Point mutations at the interface of a minibinder with HDc

The target is HDc from the fungal group leotiomyceta, and the sequence used may represent a single domain of the protein. Its binding site is largely helical and combines hydrophobic patches with several acidic side chains.

Target sequence: MVYDLLISFGAPHSLSETVQKIVNNVSFSAETKSAESRERVRKLVEEVPELGVVQDADRLDAIGAVGIGRTFTFGGAMEAKGTTKGKGRGMQETIQHFVDKLELLEGLMKTAEGRRLAAERTRRLRLFREWWGEEIGVALGIQ

Starting minibinder, 64 residues: MRTEEEFKEKFKFIKKNLDKIKKSGNPSEEQRLILYAALIGYIFDGLDSEEVKKYFKEKLKEVL

Predicted starting complex, target first:
């Protein structure tokens, strides 16, 4: 628990509670699994704006040119270890992940700067996916 | 493993945007630094939890 770690370093109890609450609510999948979850997180960001800042920071790493690199590096590492057969494996599944999660993050940004940065980074994801599709289609003769 | 530049960039984004938040009874700079260090360490914990915890402990000792 992040709370217990902070307390062990002498952090104030109220700050430690706030950090733990933020950490517990960063997850994209937890936020997006239902309309109720999205509304709960929306209200929480109104109460604790720091959550929105942390969410944006974490999610911005996943998108854009650096995010593309990380996503393929993760997929390659998992395939080499043989630990994720049928999950996040293969280049086409990595491209599908752009659609299933990464391109959705822009609409969930909570700060003005997060939205601005995400707009450009998402454009780069979409453009890369279009290039990918063109090259695969040409290589296979499917157009 | 996350690079030093990546940690610095995330820290800068978080600090900049936390400074824009208006709160009743603004937290002291020291408390804010503790919050920043805690969040950076935890958010990046998925790369190497023991390395992040060590970095975290060192960072918190600097401000406490």
């Amino acid at each position: 628990m992040v709370y217990d770690l902070l307390i062990s370093f002498g952090a104030p109890h109220s700050l430690s509670e706030t950090v733990q609450k933020i950490v517990n609510n960063v997850s994209f999948s937890a936020e997006t699994k239902s309309a109720e979850s999205r509304e709960r997180v929306r209200k929480l960001v109104e109460e604790v704006p720091e959550l929105g800042v942390v969410q944006d920071a974490d999610r911005l790493d996943a998108i854009g040119a650096v995010g593309i690199g990380r996503t393929f590096t993760f997929g390659g590492a998992m395939e080499a270890k043989g630990t994720t057969k049928g999950k996040g494996r293969g280049m086409q599944e990595t491209i599908q992940h752009f659609v299933d999660k990464l391109e959705l993050l822009e609409g969930l940004m909570k700060t003005a700067e997060g939205r601005r940065l995400a707009a450009e980074r998402t454009r780069r994801l979409r453009l890369f996916r279009e290039w990918w599709g063109e090259e695969i289609g040409v290589a296979l003769g499917i157009q | 493993m996350r690079t030093e530049e990546e940690f610095k960039e995330k820290f800068k984004f978080i600090k900049k945007n936390l400074d824009k938040i208006k709160k009743s009874g603004n937290p002291s700079e020291e408390q804010r630094l503790i919050l920043y260090a805690a969040l950076i360490g935890y958010i990046f914990d998925g790369l190497d939890s023991e390395e992040v915890k060590k970095y975290f402990k060192e960072k918190l000792k600097e401000v406490l």

Binder helix 1 initially lies against target V53, A57 and E113, helix 2 reaches target L15, V23 and E50, and helix 3 meets target F9. All structures are computed, and every statement about binding is a prediction from a modelled interface, not a measurement. Each candidate carries binder mutations made on the best design so far, called the reference.

A38R, in helix 2, is predicted to be deleterious. The original alanine only grazes target V19, and the mutant cannot be placed reliably on the target. A long, charged arginine is probably hard to accommodate beside this nonpolar surface.

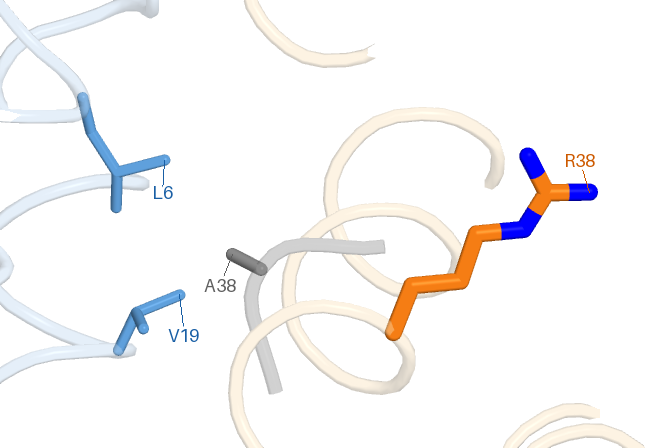
A38R laid onto the reference pose, with the old side chain in gray, the new one in orange, and target L6 and V19 in blue. Here and below, any dashes link polar atoms that lie close in one sampled model; the text goes by what most predictions agree on, which may be fewer bonds.

K10L+F56I is expected to be a weaker binder. In helix 1, K10 forms salt bridges with target D58 and D61, whereas F56 in helix 3 has no persistent contact. Leucine cannot pair with those carboxylates, which may explain the result, but the new pose is uncertain and neither mutation is tested alone.

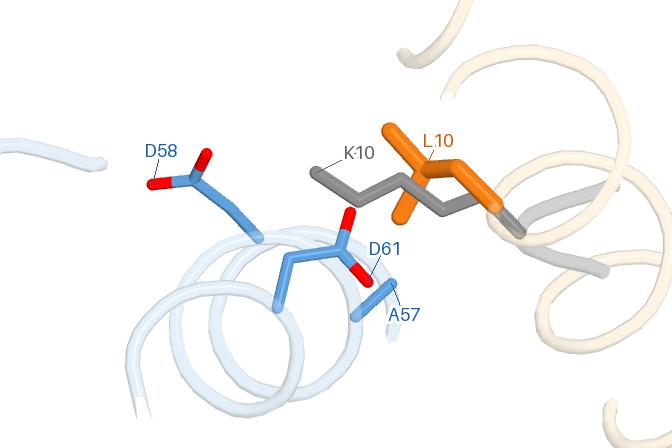
K10L beside target A57, D58 and D61.

With K10I+K23V, the modelled interface deteriorates. Binder K23 sits in a loop without a steady target partner, and the candidate has no dependable pose. Both hydrophobic replacements of K10 accompany a loss, suggesting that the acidic patch favors a positive charge, although each comes with a second mutation.

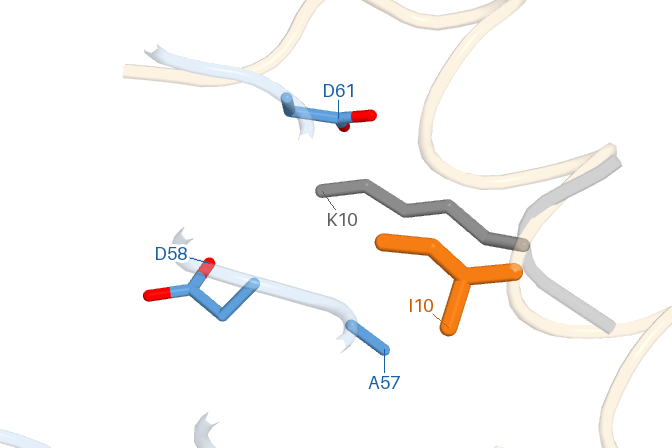
K10I superimposed on the reference pose, near target A57, D58 and D61.

L39F+K57I is predicted to bind more weakly. L39, in helix 2, makes no consistent contact in the reference, while K57 in helix 3 rests against target F9. Branched isoleucine may fit that ring less well than the flexible lysine chain, but without a reliable pose the cause remains open.

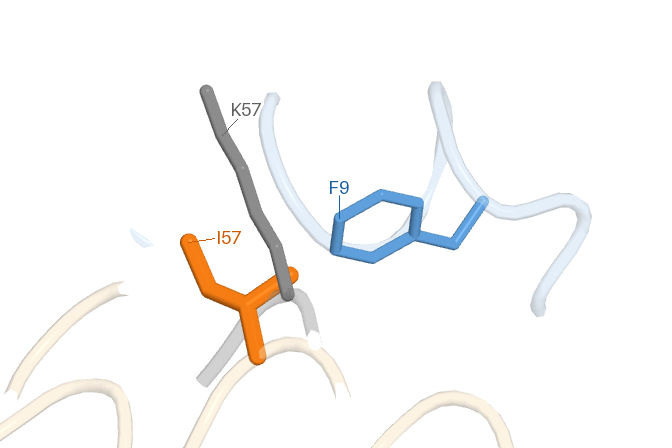
K57I next to target F9.

I21W, in helix 1, is predicted to weaken binding. Isoleucine fits against target P49, E50 and V53, whereas the tryptophan candidate has no well-defined placement. The indole ring is plausibly too bulky for this spot.

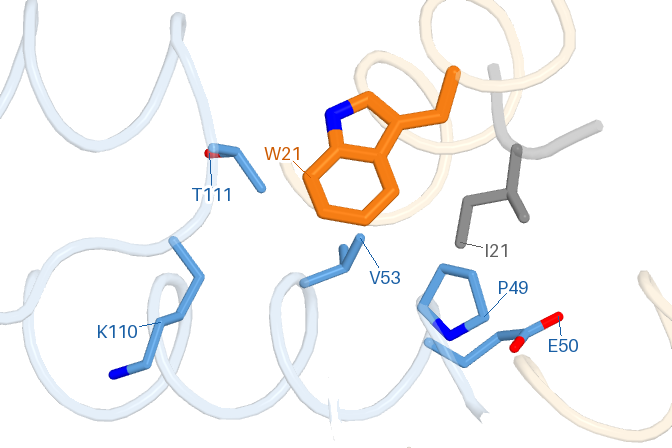
I21W with target P49, E50, V53, K110 and T111.

L35A+D45K, both in helix 2, is predicted to be beneficial and becomes the reference. L35 presses against target E50, while the smaller alanine only brushes E50 and V54. K45 lightly touches target V23, where the aspartate has no stable contact. Elsewhere, binder I34 gains target V19 and binder Y42 gains target S27, and K10 exchanges its salt bridge with target D58 for a hydrogen bond to the A57 backbone. Less bulk may let helix 2 settle closer, and lysine may suit the acidic site, but the two effects cannot be separated.

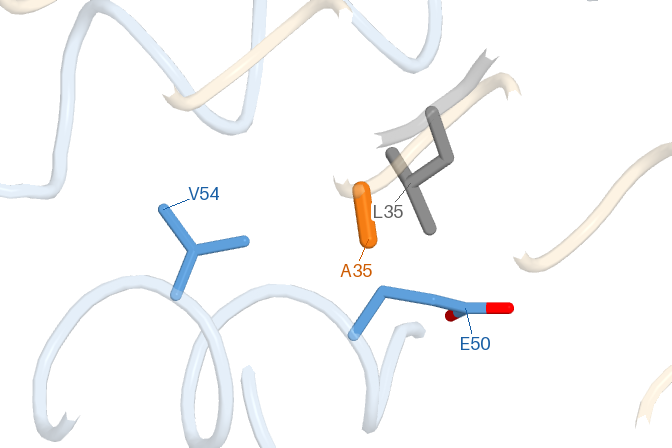
L35A near target E50 and V54, with the old binder laid onto the new pose.

K20F, in helix 1, is predicted to be neutral and is not retained. A salt bridge with target E113 gives way to ring packing against E113 and L117. The binder shifts, bringing its I14 against target D58 and D61 while losing salt bridges to target R70 and D61. These gains and losses appear to cancel.

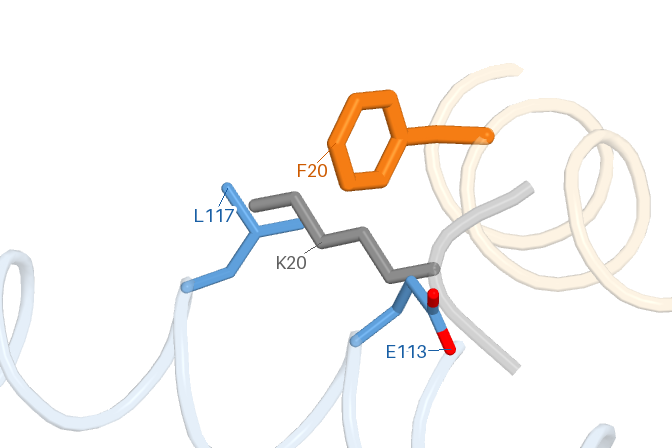
K20F with target E113 and L117, the old binder overlaid on the new pose.

The modelled interface deteriorates with I34S. In helix 2, isoleucine contacts target L15, T18, V19 and E50, whereas serine only skims L15, T18, V19 and I22. The hydrogen bond from binder Q31 to target E50 also disappears. A small polar residue probably leaves this mostly hydrophobic patch poorly covered.

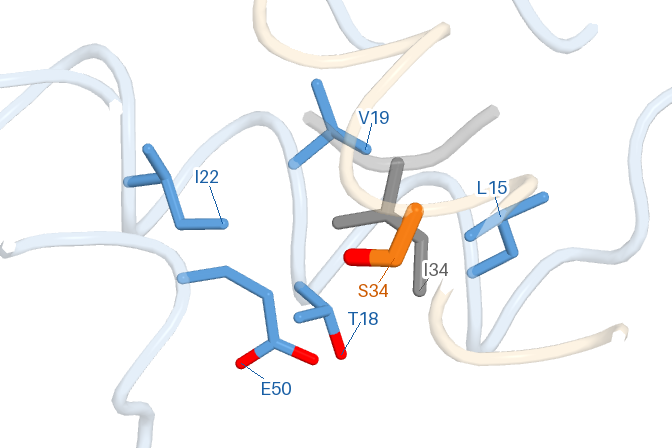
I34S among target L15, T18, V19, I22 and E50.

R2F+F56Y is expected to be a stronger binder and is carried forward. In the N-terminal loop, R2 has no regular partner, while F2 lightly contacts target D61 and R70. F56 lies against target V2 and L5 in the preceding reference, but the more polar tyrosine does not keep those contacts. Binder F44 and L60 now meet target L5, and Q31 packs against target E50 instead of hydrogen bonding to it. Repacking around L5 may contribute, though neither mutation can be credited alone.

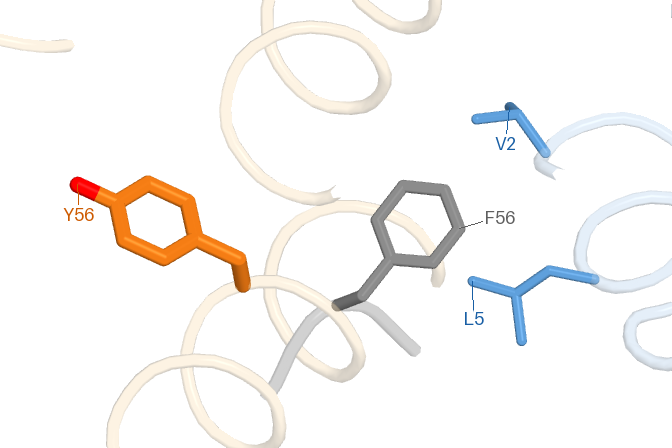
F56Y alongside target V2 and L5.

L18Y is predicted to be strongly deleterious. This helix 1 leucine sits against target E50 and V53, and no trustworthy pose emerges for the tyrosine candidate. A larger, rigid ring probably fits poorly against that target helix.

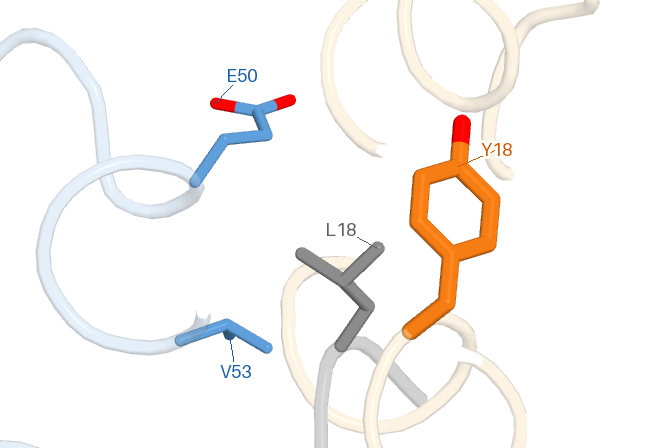
L18Y beside target E50 and V53.

I14A+K16N leaves predicted binding essentially unchanged, so the reference stands. In helix 1, I14 packs against target V53 and A57, while alanine only grazes A57 and D61. Asparagine gives up the salt bridge from K16 to target E113. Binder K10 regains its salt bridge with target D58, and Q31 its hydrogen bond with target E50, which may compensate.

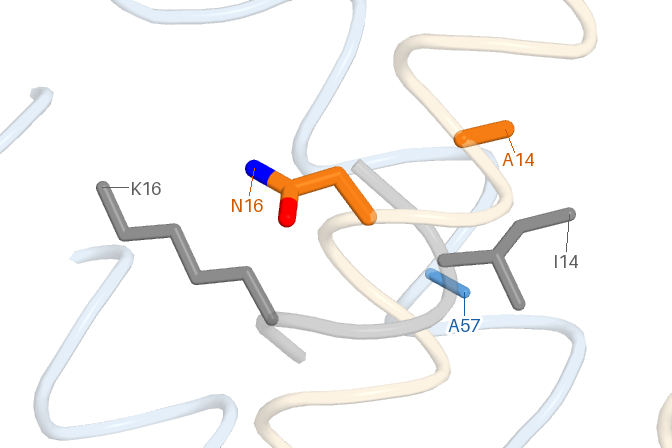
I14A+K16N with target A57, the old binder superimposed on the new pose.

E6Q, in helix 1, is predicted to bind more tightly and becomes the reference. The glutamate, paired with target R70 in the starting design, has no steady contact by this stage, and glutamine only just reaches R70. Hydrogen bonds return from binder K10 to the target A57 backbone and from Q31 to target E50. Removing a negative charge near an acidic surface may help, since the direct contact explains little.

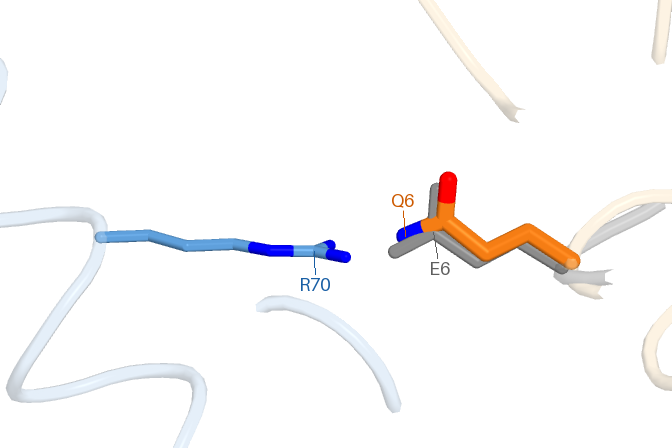
E6Q next to target R70.

F2Y+I14M is expected to be a much weaker binder. Binder residue 2 moves from a glancing contact with target D61 onto F74, and residue 14 leaves target V53 and A57 for D58 and D61. In the shifted pose, binder F13 gains target V66 but loses D56 and A57. Displacement of helix 1 from its hydrophobic seat is a plausible cause, attributable to either mutation or both.

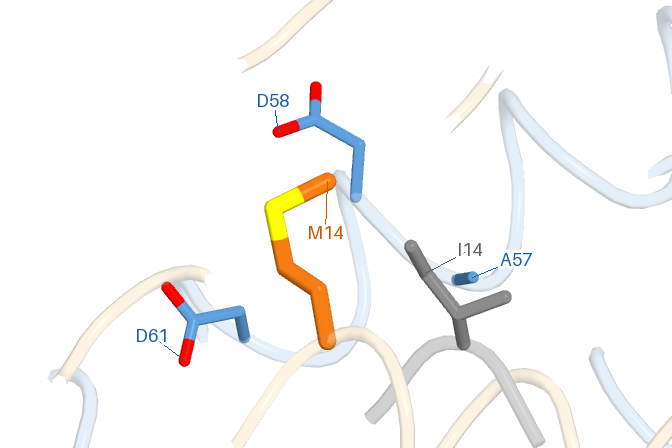
I14M near target A57, D58 and D61, with the old binder laid onto the new pose.

With G41N+Y42A, both in helix 2, the modelled interface deteriorates sharply. Y42 spans target V23, V26, S27 and D58, whereas alanine merely brushes V2. Binder residue 41 exchanges faint contacts with target V2 and V23 for one with L5. The pose moves, and Q31 loses target E50. Removing the broad aromatic surface probably matters, although adding a side chain in place of glycine could also crowd the interface.

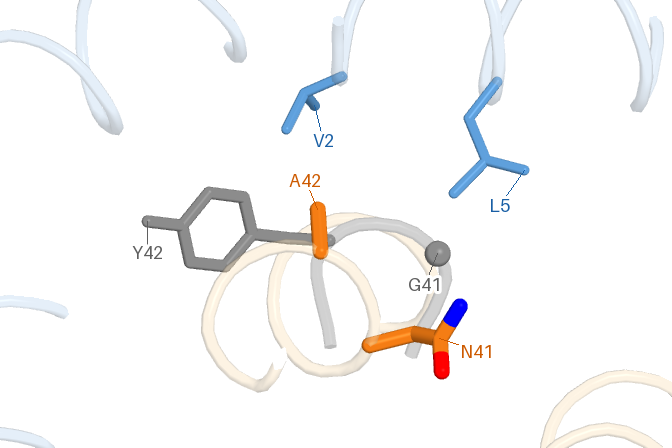
G41N+Y42A with target V2 and L5, the old binder overlaid on the new pose.

F2I+L18F is predicted to bind far more weakly. Isoleucine loses the light contact of F2 with target D61, and binder residue 18 moves from target E50 and V53 to V53 and A57. As the binder shifts, I34 loses target V19 and Q31 its hydrogen bond to target E50. Together with L18Y, this suggests that position 18 tolerates aromatic rings poorly, though F2I may contribute.

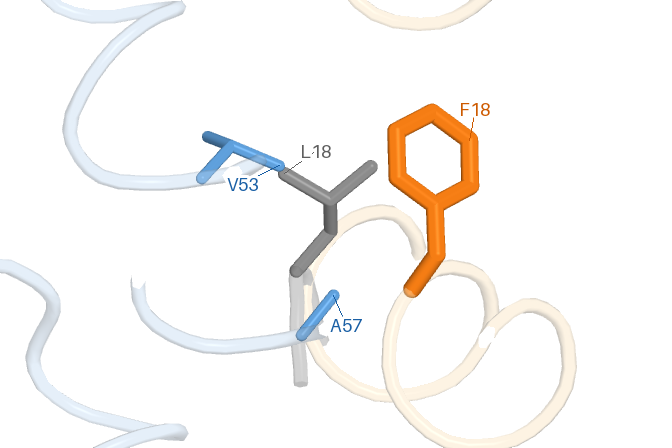
L18F beside target V53 and A57, with the old binder placed on the new pose.

The modelled interface improves with L39F+F44L, and both helix 2 mutations are kept. L39 by now contacts target V54 and D58, and phenylalanine instead lies against A57 and D58. L44 touches target L5 more lightly than F44 does, and binder Y42 loses target V23. The ring may cover the surface around A57 more fully. However, L39F also occurs in the candidate with K57I that is predicted to be weaker, so the partner mutation or the intervening changes probably matter.

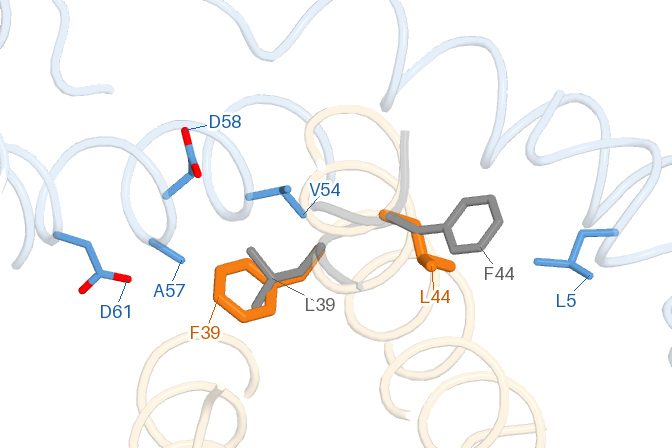
L39F+F44L among target L5, V54, A57, D58 and D61.

The best design overall is this candidate, R2F+E6Q+L35A+L39F+F44L+D45K+F56Y relative to the start. It is predicted to bind much more tightly than the starting design, and its interface is modelled with confidence.

Final sequence: MFTEEQFKEKFKFIKKNLDKIKKSGNPSEEQRLIAYAAFIGYILKGLDSEEVKKYYKEKLKEVL

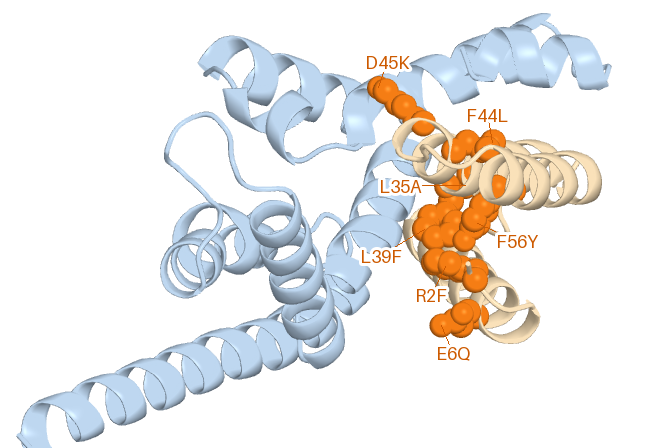
The final complex, with the target in pale blue, the binder in pale orange and side chains that differ from the start as orange spheres.

The predictions favor a binder with closely fitted hydrophobic residues bordered by polar partners for the target's acidic groups. On helix 1, aromatic F13 and aliphatic I14, L18 and I21 cover the target surface from P49 to L60. Cationic K10 pairs with target D61, while K16 and N17 engage target E113. On helix 2, hydrophobic I34 covers target L15, T18 and V19, and Q31 hydrogen bonds to target E50. Small A35 and A38 sit close to the target, and aromatic F39 and Y42 both reach target D58. Toward the C terminus, binder K57, L60, K61 and L64 supply aliphatic packing for the target patch formed by L5, L6 and F9.

The predictions disfavor aromatic rings at binder position 18, tryptophan at 21, serine at 34 and arginine at 38. On the less direct evidence of paired mutations, they also favor keeping the charge of K10 and the ring of Y42.